Nanobody mutants against a Phycisphaerales nucleoid-associated protein

A glycine, the first of three in a row, is the most distinctive residue of this site: with no side chain of its own, it offers a binder exposed backbone and little else. It belongs to a nucleoid-associated protein from Phycisphaerales, the target here, and the sequence shown may be only one domain of it. The binder is a nanobody. Structures and binding outcomes alike are computed, from predicted models and interface scores, and nothing here has been measured.

Target sequence: MFGIKNMGAIASLMGRKDEIKAAAEELGARIAELRIEGQAGGGACRVVVTGKQRVEKVELDPAVCAGLSASEDSRVQAQRLITEATNDALENCQNRIREMVEAEVKRLGLEDLIPAGGGGGLGSIGKLLG

Starting nanobody sequence: QVQLVESGGGLVQAGGSLRLSCAASGFTISDADMAWYRQAPGKEREWVAAISVLINIIRYADSVKGRFTISRDNAKNTVYLQMNSLKPEDTAVYYCNVQLRIEEYGTKHYWGQGTQVTVSA

Backbone model:
Amino acid sequence: MFGIKNMGAIASLMGRKDEIKAAAEELGARIAELRIEGQAGGGACRVVVTGKQRVEKVELDPAVCAGLSASEDSRVQAQRLITEATNDALENCQNRIREMVEAEVKRLGLEDLIPAGGGGGLGSIGKLLG
Amino acid sequence: QVQLVESGGGLVQAGGSLRLSCAASGFTISDADMAWYRQAPGKEREWVAAISVLINIIRYADSVKGRFTISRDNAKNTVYLQMNSLKPEDTAVYYCNVQLRIEEYGTKHYWGQGTQVTVSA
């Protein structure tokens, strides 16, 4: 719910509707192009995810591969490295997207309308403006 | 409280050597995957060397292979980076990194404050 302070900000946004929509579309394209790496085991397992939260690549050092077929303990440890690297990549990607959205909101002067950490920030304002 | 404190940086002539130390507290280095990174002015932080304790491997960036050696002293809870045959291109702030499990399927990276290495021609 917007207060009296936000009513002035909303009126200003109406005059900037095309600018804000273009910024949101450009930001979405930049996010879609992201390729973010995560890792585990000192980089022995590396995973790349896209800005759409999809795994693009999994790279395993030969020692990790050998562990998968060796003893039960080695297999469990190798599997754990793959899991940790995947989650590291996903978290890194989420953090990068949040930073990009927050920076763009700040560049546009929209901090008062969008709570920090809101993932849909510019798109939400676009819907409000119609 | 996890802390990493780097030391051992300084000014050295090309061809010289330095040994960096990373003193760790709040966790046991023998159970942790640790790495060295560096960042030159105006450049992105880049990976240099790493120890993976779970699968017992050591990895180096191509630019430092044969010149740098990562090692550890478990009794002192300290990781080292021995840097030999230093080049002006090695000039950077060197950071220690650890990746620790903080929940069942999640990890977190911790960084030290860094130590400056300057290699003069």

Both chains are numbered sequentially, so the nanobody numbers follow no antibody scheme. The glycines are G41, G42 and G43 of the target. Around them lie strand residues such as Q39 and A44, and a helical face running from S74 to D88 that mixes greasy L81 with charged R80 and E84. In the starting model, the nanobody's CDR2 covers the glycines and L81, while CDR3 reaches Q39, R80, E84 and D88. Each mutant below is compared with the template, the best design up to that point.

The first mutant carries S52->H, in CDR2. It is predicted to bind far worse. In the template, S52 is a small side chain resting against the target's G41. With histidine the model finds no reliable placement, so no new contacts can be read. Histidine's bulk is a likely problem so close to the glycines. The template is unchanged.

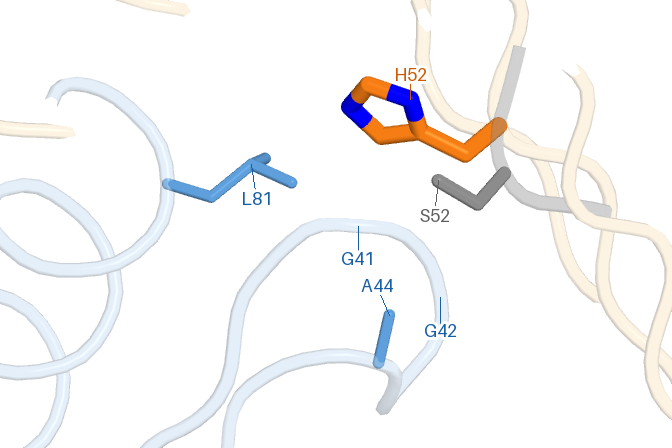
Close-up of S52->H, with the old side chain in gray, the new one in orange and target residues G41, G42, A44 and L81 in blue. The close-ups each come from a single predicted structure, whose polar contacts are dashed; the text counts only contacts that most of the models share.

Next comes R101->E, in CDR3. This reversal of charge is predicted to be severely damaging. R101 forms a salt bridge with the target's E84 and also lies against R80, despite their like charges. The mutant has no dependable pose, but glutamate would probably repel E84 where arginine attracts it. The template stays.

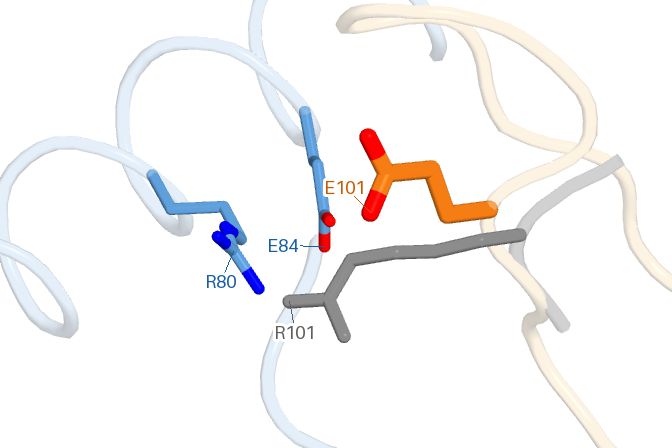
Close-up of R101->E with target residues R80 and E84.

S52->N returns to the CDR2 serine with a smaller polar residue than histidine. Predicted binding is again far weaker. The contact at stake is the same one, S52 against the target's G41, and again the interface cannot be modelled with confidence. Asparagine is still larger than serine, which fits the idea that space is short here. The template stands.

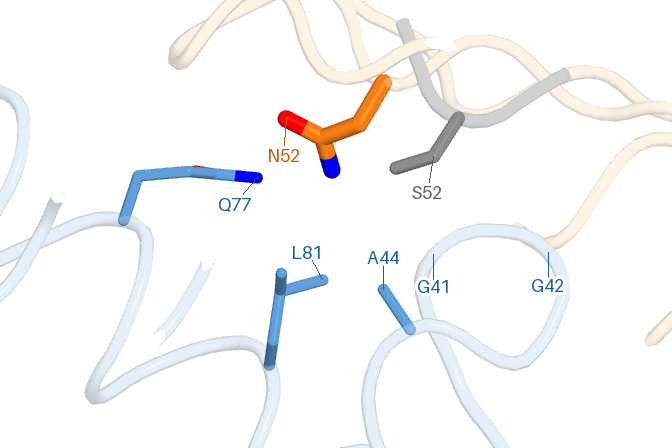
Close-up of S52->N with target residues G41, G42, A44, Q77 and L81.

G106->Y puts a large aromatic side chain into CDR3. The substitution is predicted to boost binding. G106 makes no steady contact with the target, whereas Y106 lies against N87. The gain probably comes from the added surface, and it outweighs the loss of I55's contact with L81. Y106 joins the template.

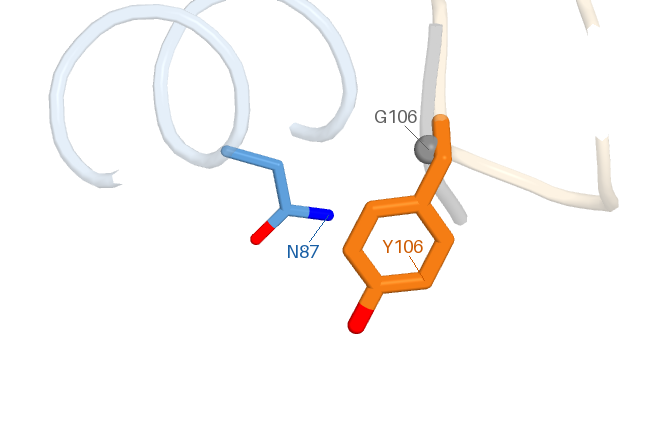
Close-up of G106->Y with target residue N87.

The following mutant pairs D33->T in CDR1 with Y106->L in CDR3. Together they are predicted to diminish binding. D33 hydrogen-bonds to the backbone of the target's G41, and T33 keeps only the packing there. L106 leaves N87 and touches E91 instead, a poor partner for a greasy side chain. Either change could be responsible, and the pair does not separate them. The template is kept.

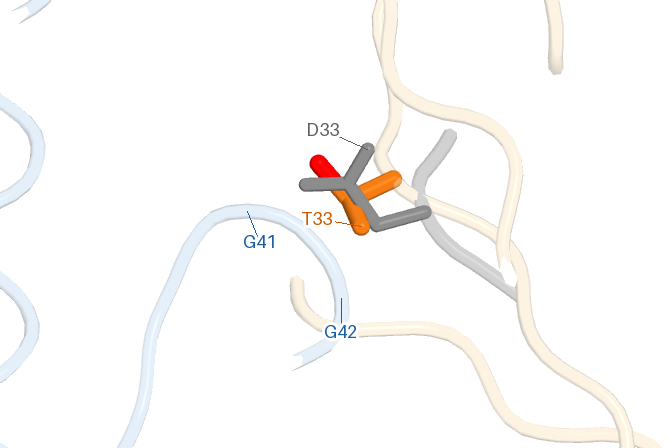
Close-up of D33->T with target residues G41 and G42.

H109->N trades one polar CDR3 side chain for a smaller one. It is predicted to be advantageous. Both H109 and N109 hydrogen-bond to the target's D88, so the local contact hardly changes. Elsewhere D33 gains a hydrogen bond to the backbone of G42, while Y37 loses its bond to Q39 and L54 its packing on L81. These shifts do not clearly explain the gain. N109 enters the template.

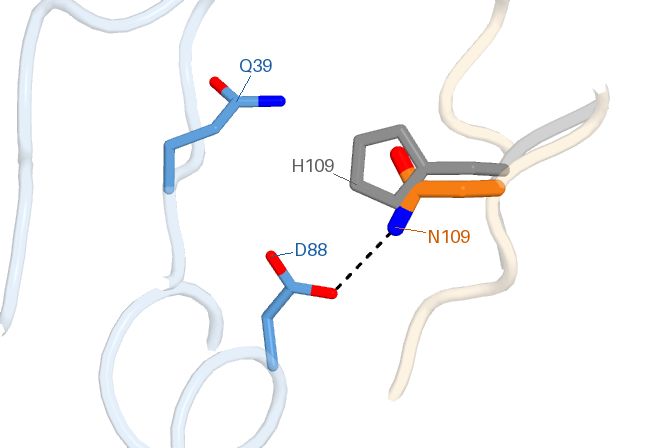
Close-up of H109->N with target residues Q39 and D88.

Y106->N tests the recently added tyrosine. Predicted binding is about the same. Y106 packs against the target's N87, and N106 hydrogen-bonds to that same residue. A polar contact seems able to stand in for the aromatic one, since N87 is itself polar. With no gain, the template keeps Y106.

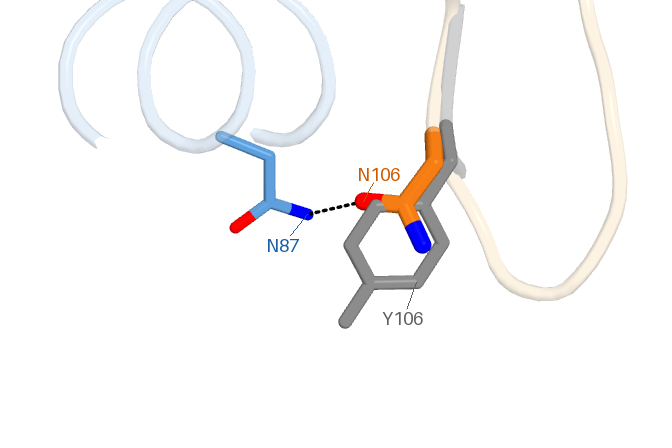
Close-up of Y106->N with target residue N87.

Y105->F removes a single hydroxyl group from CDR3. The substitution is predicted to be tolerated, with binding essentially level. Both residues pack on the target's R80 and T83, and both keep a hydrogen bond from their own backbone to N87. The hydroxyl therefore appears to matter little, and the aromatic ring is what the two share. Y105 remains in the template.

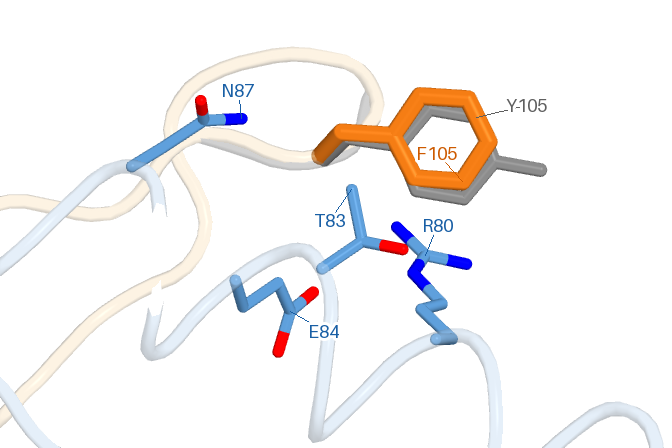
Close-up of Y105->F with target residues R80, T83, E84 and N87.

A50->V in CDR2 is combined with Q99->L in CDR3. The double mutant is predicted to bind far worse. A50 sits against the target's G42, and Q99 packs on Q39 and hydrogen-bonds to its backbone. No convincing pose emerges. Leucine cannot make Q99's hydrogen bond, and valine is bulkier than alanine, but the pair does not show which matters more. The template is unchanged.

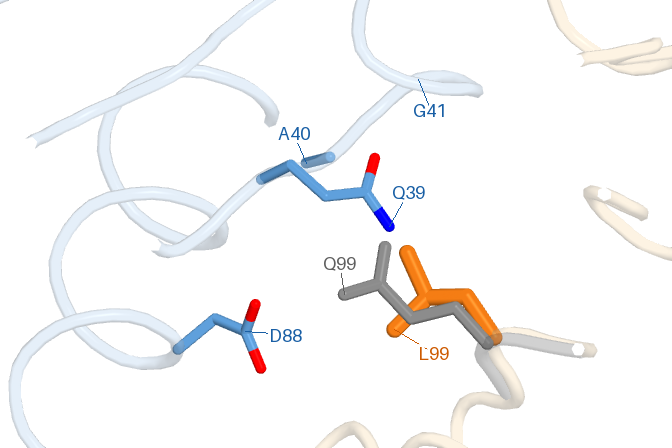
Close-up of Q99->L, laid onto the earlier design's pose, with target residues Q39, A40, G41 and D88.

L54->R places a positive charge in CDR2. It leaves predicted binding roughly where it was. L54 has only slight contact with Q77 and L81 of the target, while R54 packs on L81 and forms a salt bridge with E84. In the same model, D33 loses its hydrogen bond to G42 and R101 its packing on R80 and E84. The new attraction may simply be offset by those losses. L54 stays in the template.

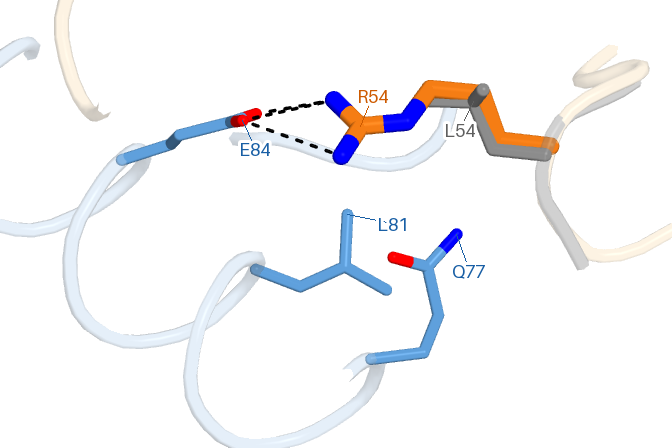
Close-up of L54->R with target residues Q77, L81 and E84.

S52->A+I55->L changes two CDR2 positions at once. Predicted binding is stronger. A52 gives up the serine's hydrogen bond to the backbone of G41 but still rests on that glycine. The larger change is at 55: I55 has only glancing contacts, whereas L55 packs on S74, Q77, A78 and L81, and its backbone hydrogen-bonds to Q77. L54 also gains contacts with Q77 and R80. Greasy packing on the helix is a plausible source of the gain, though the two substitutions are not separated. Both enter the template.

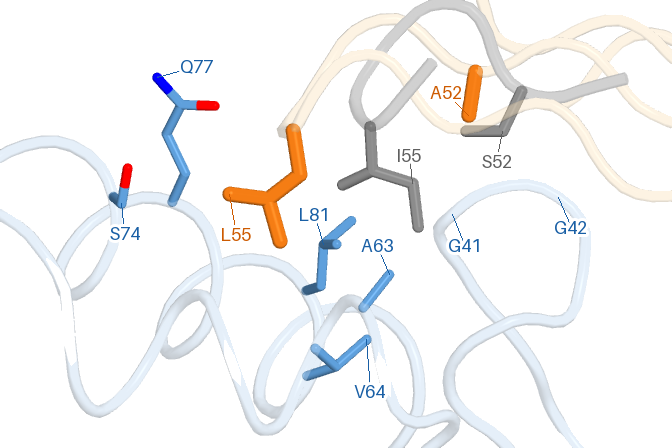
Close-up of S52->A and I55->L with target residues G41, G42, A63, V64, S74, Q77 and L81.

L54->I+E103->R alters CDR2 and CDR3 together. The mutant is predicted to bind worse. I54 still touches the target's Q77 and L81 but loses R80, and L55 loses its packing on L81. Position 103 has no steady contact with either side chain. Leucine's shape may suit the helix better than isoleucine's, but a contribution from R103 cannot be excluded. The template holds.

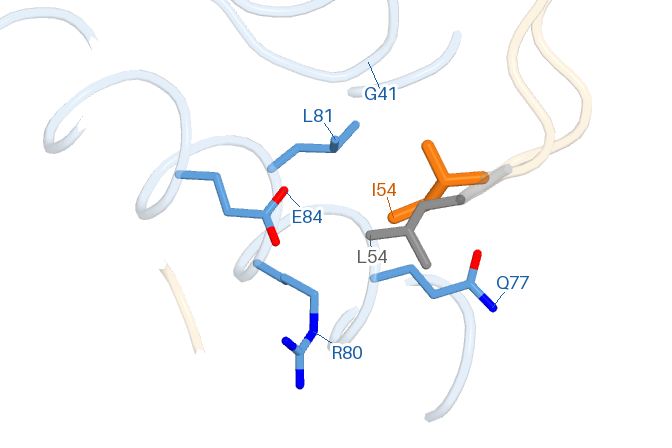
Close-up of L54->I with target residues G41, Q77, R80, L81 and E84.

D33->F replaces the CDR1 acid with a large aromatic residue. It is predicted to be highly damaging. In the current template, D33 lies near the target's E84, an unfavorable pairing of like charges, so its removal might look harmless. Yet the model loses any dependable pose. The listed contacts do not explain this, though phenylalanine's size may be hard to accommodate. D33 is retained.

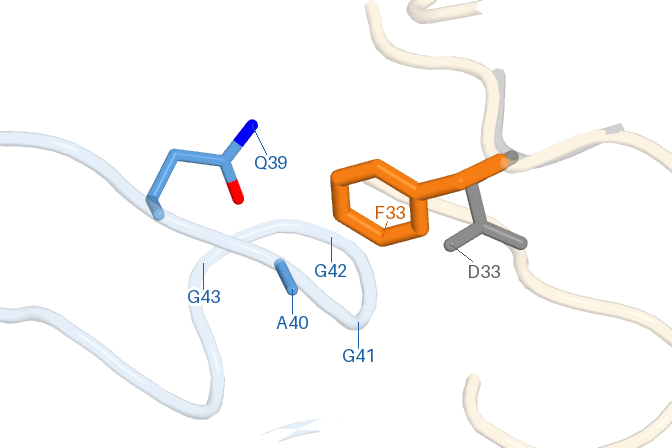
Close-up of D33->F, laid onto the earlier design's pose, with target residues Q39, A40, G41, G42 and G43.

L54->N+L55->H makes both neighboring CDR2 leucines polar. Predicted binding is far weaker. The template's L54 packs on Q77, R80 and L81, and L55 on S74, Q77, A78 and L81. The replacements yield no trustworthy interface, probably because polar side chains are poor substitutes against L81 and A78. The share of each is unknown. The template remains.

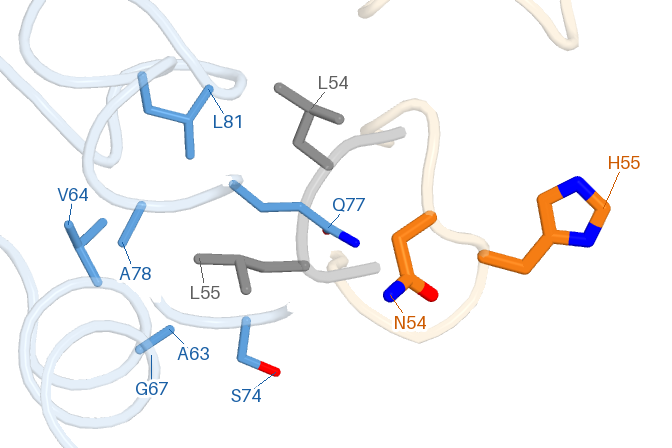
Close-up of L54->N and L55->H, laid onto the earlier design's pose, with target residues A63, V64, G67, S74, Q77, A78 and L81.

L55->V keeps position 55 greasy but shortens it. The substitution is predicted to diminish binding. V55 loses the close packing on S74, Q77 and A78 along with the backbone hydrogen bond to Q77, keeping only light contacts around G41, A44, A63, V64 and L81. Valine is probably too short to fill leucine's place. L55 stays.

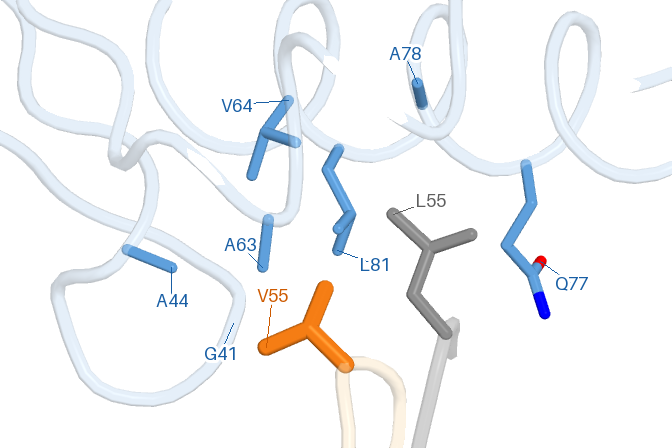
Close-up of L55->V with target residues G41, A44, A63, V64, Q77, A78 and L81.

R59->H+Q99->L touches CDR2 and CDR3. The pair is predicted to be severely damaging. R59 forms a salt bridge with the target's D61 and hydrogen-bonds to the backbone of G42, while Q99 hydrogen-bonds to Q39. No reliable pose survives. Histidine is shorter and carries less positive charge, and leucine cannot hydrogen-bond through its side chain, so both may contribute. The template is unchanged.

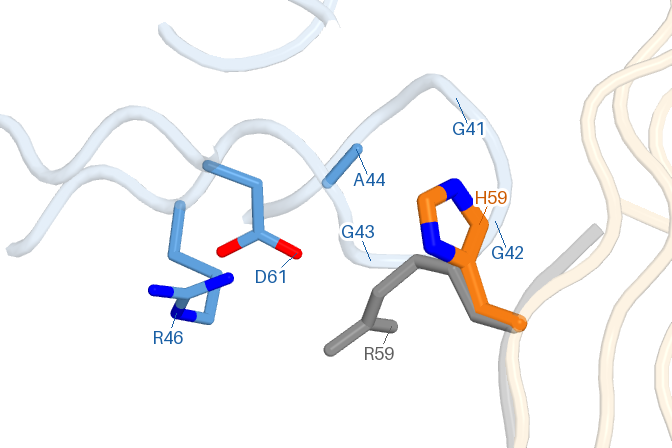
Close-up of R59->H, laid onto the earlier design's pose, with target residues G41, G42, G43, A44, R46 and D61.

D33->M+Y106->R brings a long greasy residue to CDR1 and a positive charge to CDR3. Predicted binding drops sharply. The template has D33 near E84 and Y106 packed on N87, and the mutant's placement is too uncertain to show what replaces them. The contacts do not settle the cause, nor which substitution is to blame. The template stands.

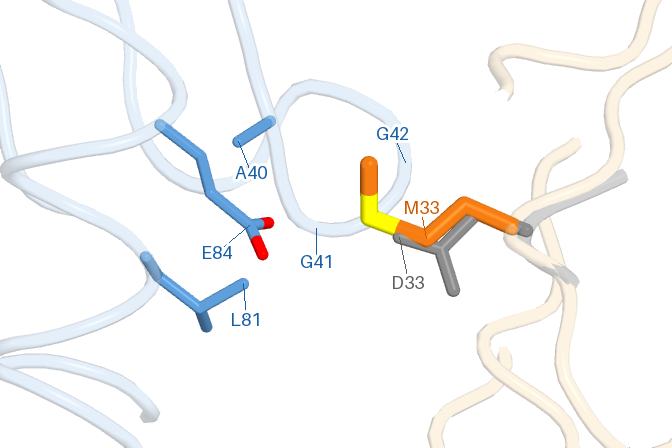
Close-up of D33->M, laid onto the earlier design's pose, with target residues A40, G41, G42, L81 and E84.

L54->R+T107->K adds two positive charges, one in CDR2 and one in CDR3. The mutant is predicted to bind far worse. R54 again forms a salt bridge with the target's E84, but loses L54's contact with R80, and R101 no longer packs on E84. K107 leaves E84 for D88 and the backbone of Q39. Perhaps R54 and R101 compete for one acid, but K107's part is not isolated. The template is kept.

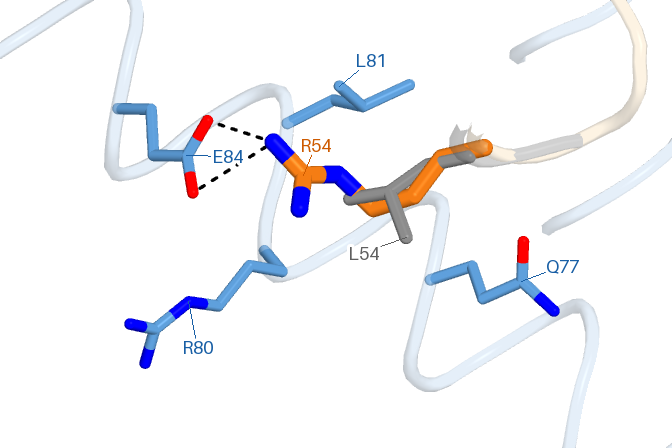
Close-up of L54->R with target residues Q77, R80, L81 and E84.

The best design is therefore the template carrying S52->A, I55->L, G106->Y and H109->N. It is predicted to bind far better than the starting nanobody, from a model of moderate confidence.

Final nanobody sequence: QVQLVESGGGLVQAGGSLRLSCAASGFTISDADMAWYRQAPGKEREWVAAIAVLLNIIRYADSVKGRFTISRDNAKNTVYLQMNSLKPEDTAVYYCNVQLRIEEYYTKNYWGQGTQVTVSA

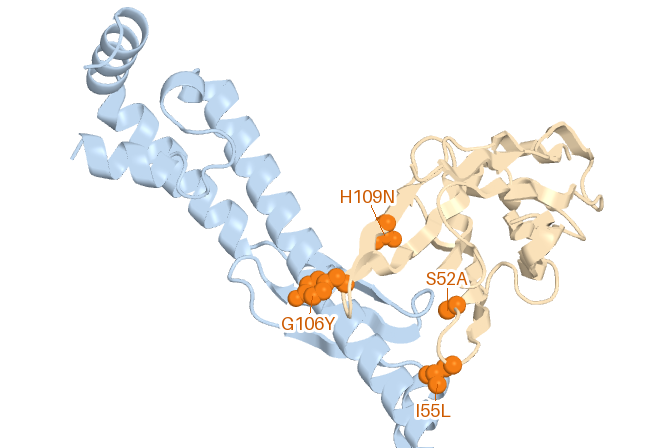
The whole final complex, with the target in pale blue, the nanobody in pale orange and the side chains that differ from the start as orange spheres.

What this target wants from a binder, as far as the predictions favor anything, is a small, close fit at the glycines, greasy packing on the helix and well-placed polar groups around them. Position 52 calls for a small side chain: histidine and asparagine fare badly, while alanine is accepted alongside I55->L. Position 55 favors leucine, long enough to cover S74, Q77, A78 and L81; valine is weaker. Position 54 also suits leucine. Arginine there is tolerated alone in an earlier template but not together with T107->K in a later one.

R101 should stay positive to meet E84. R59, which pairs with D61, and Q99, which bonds to Q39, look worth keeping, though they were only changed in company. D33 is best left alone: phenylalanine fails by itself, and threonine and methionine do poorly in pairs, for reasons the contacts leave unclear. Position 105 needs an aromatic ring, with or without the hydroxyl, as far as tested. Position 106 gains from tyrosine, and asparagine does about as well. N109 is favored over histidine, but its bond to D88 is absent from the final model, so the reason remains open.

The main things to avoid are bulk against the glycines, negative charge facing E84, and polar side chains in place of the CDR2 leucines.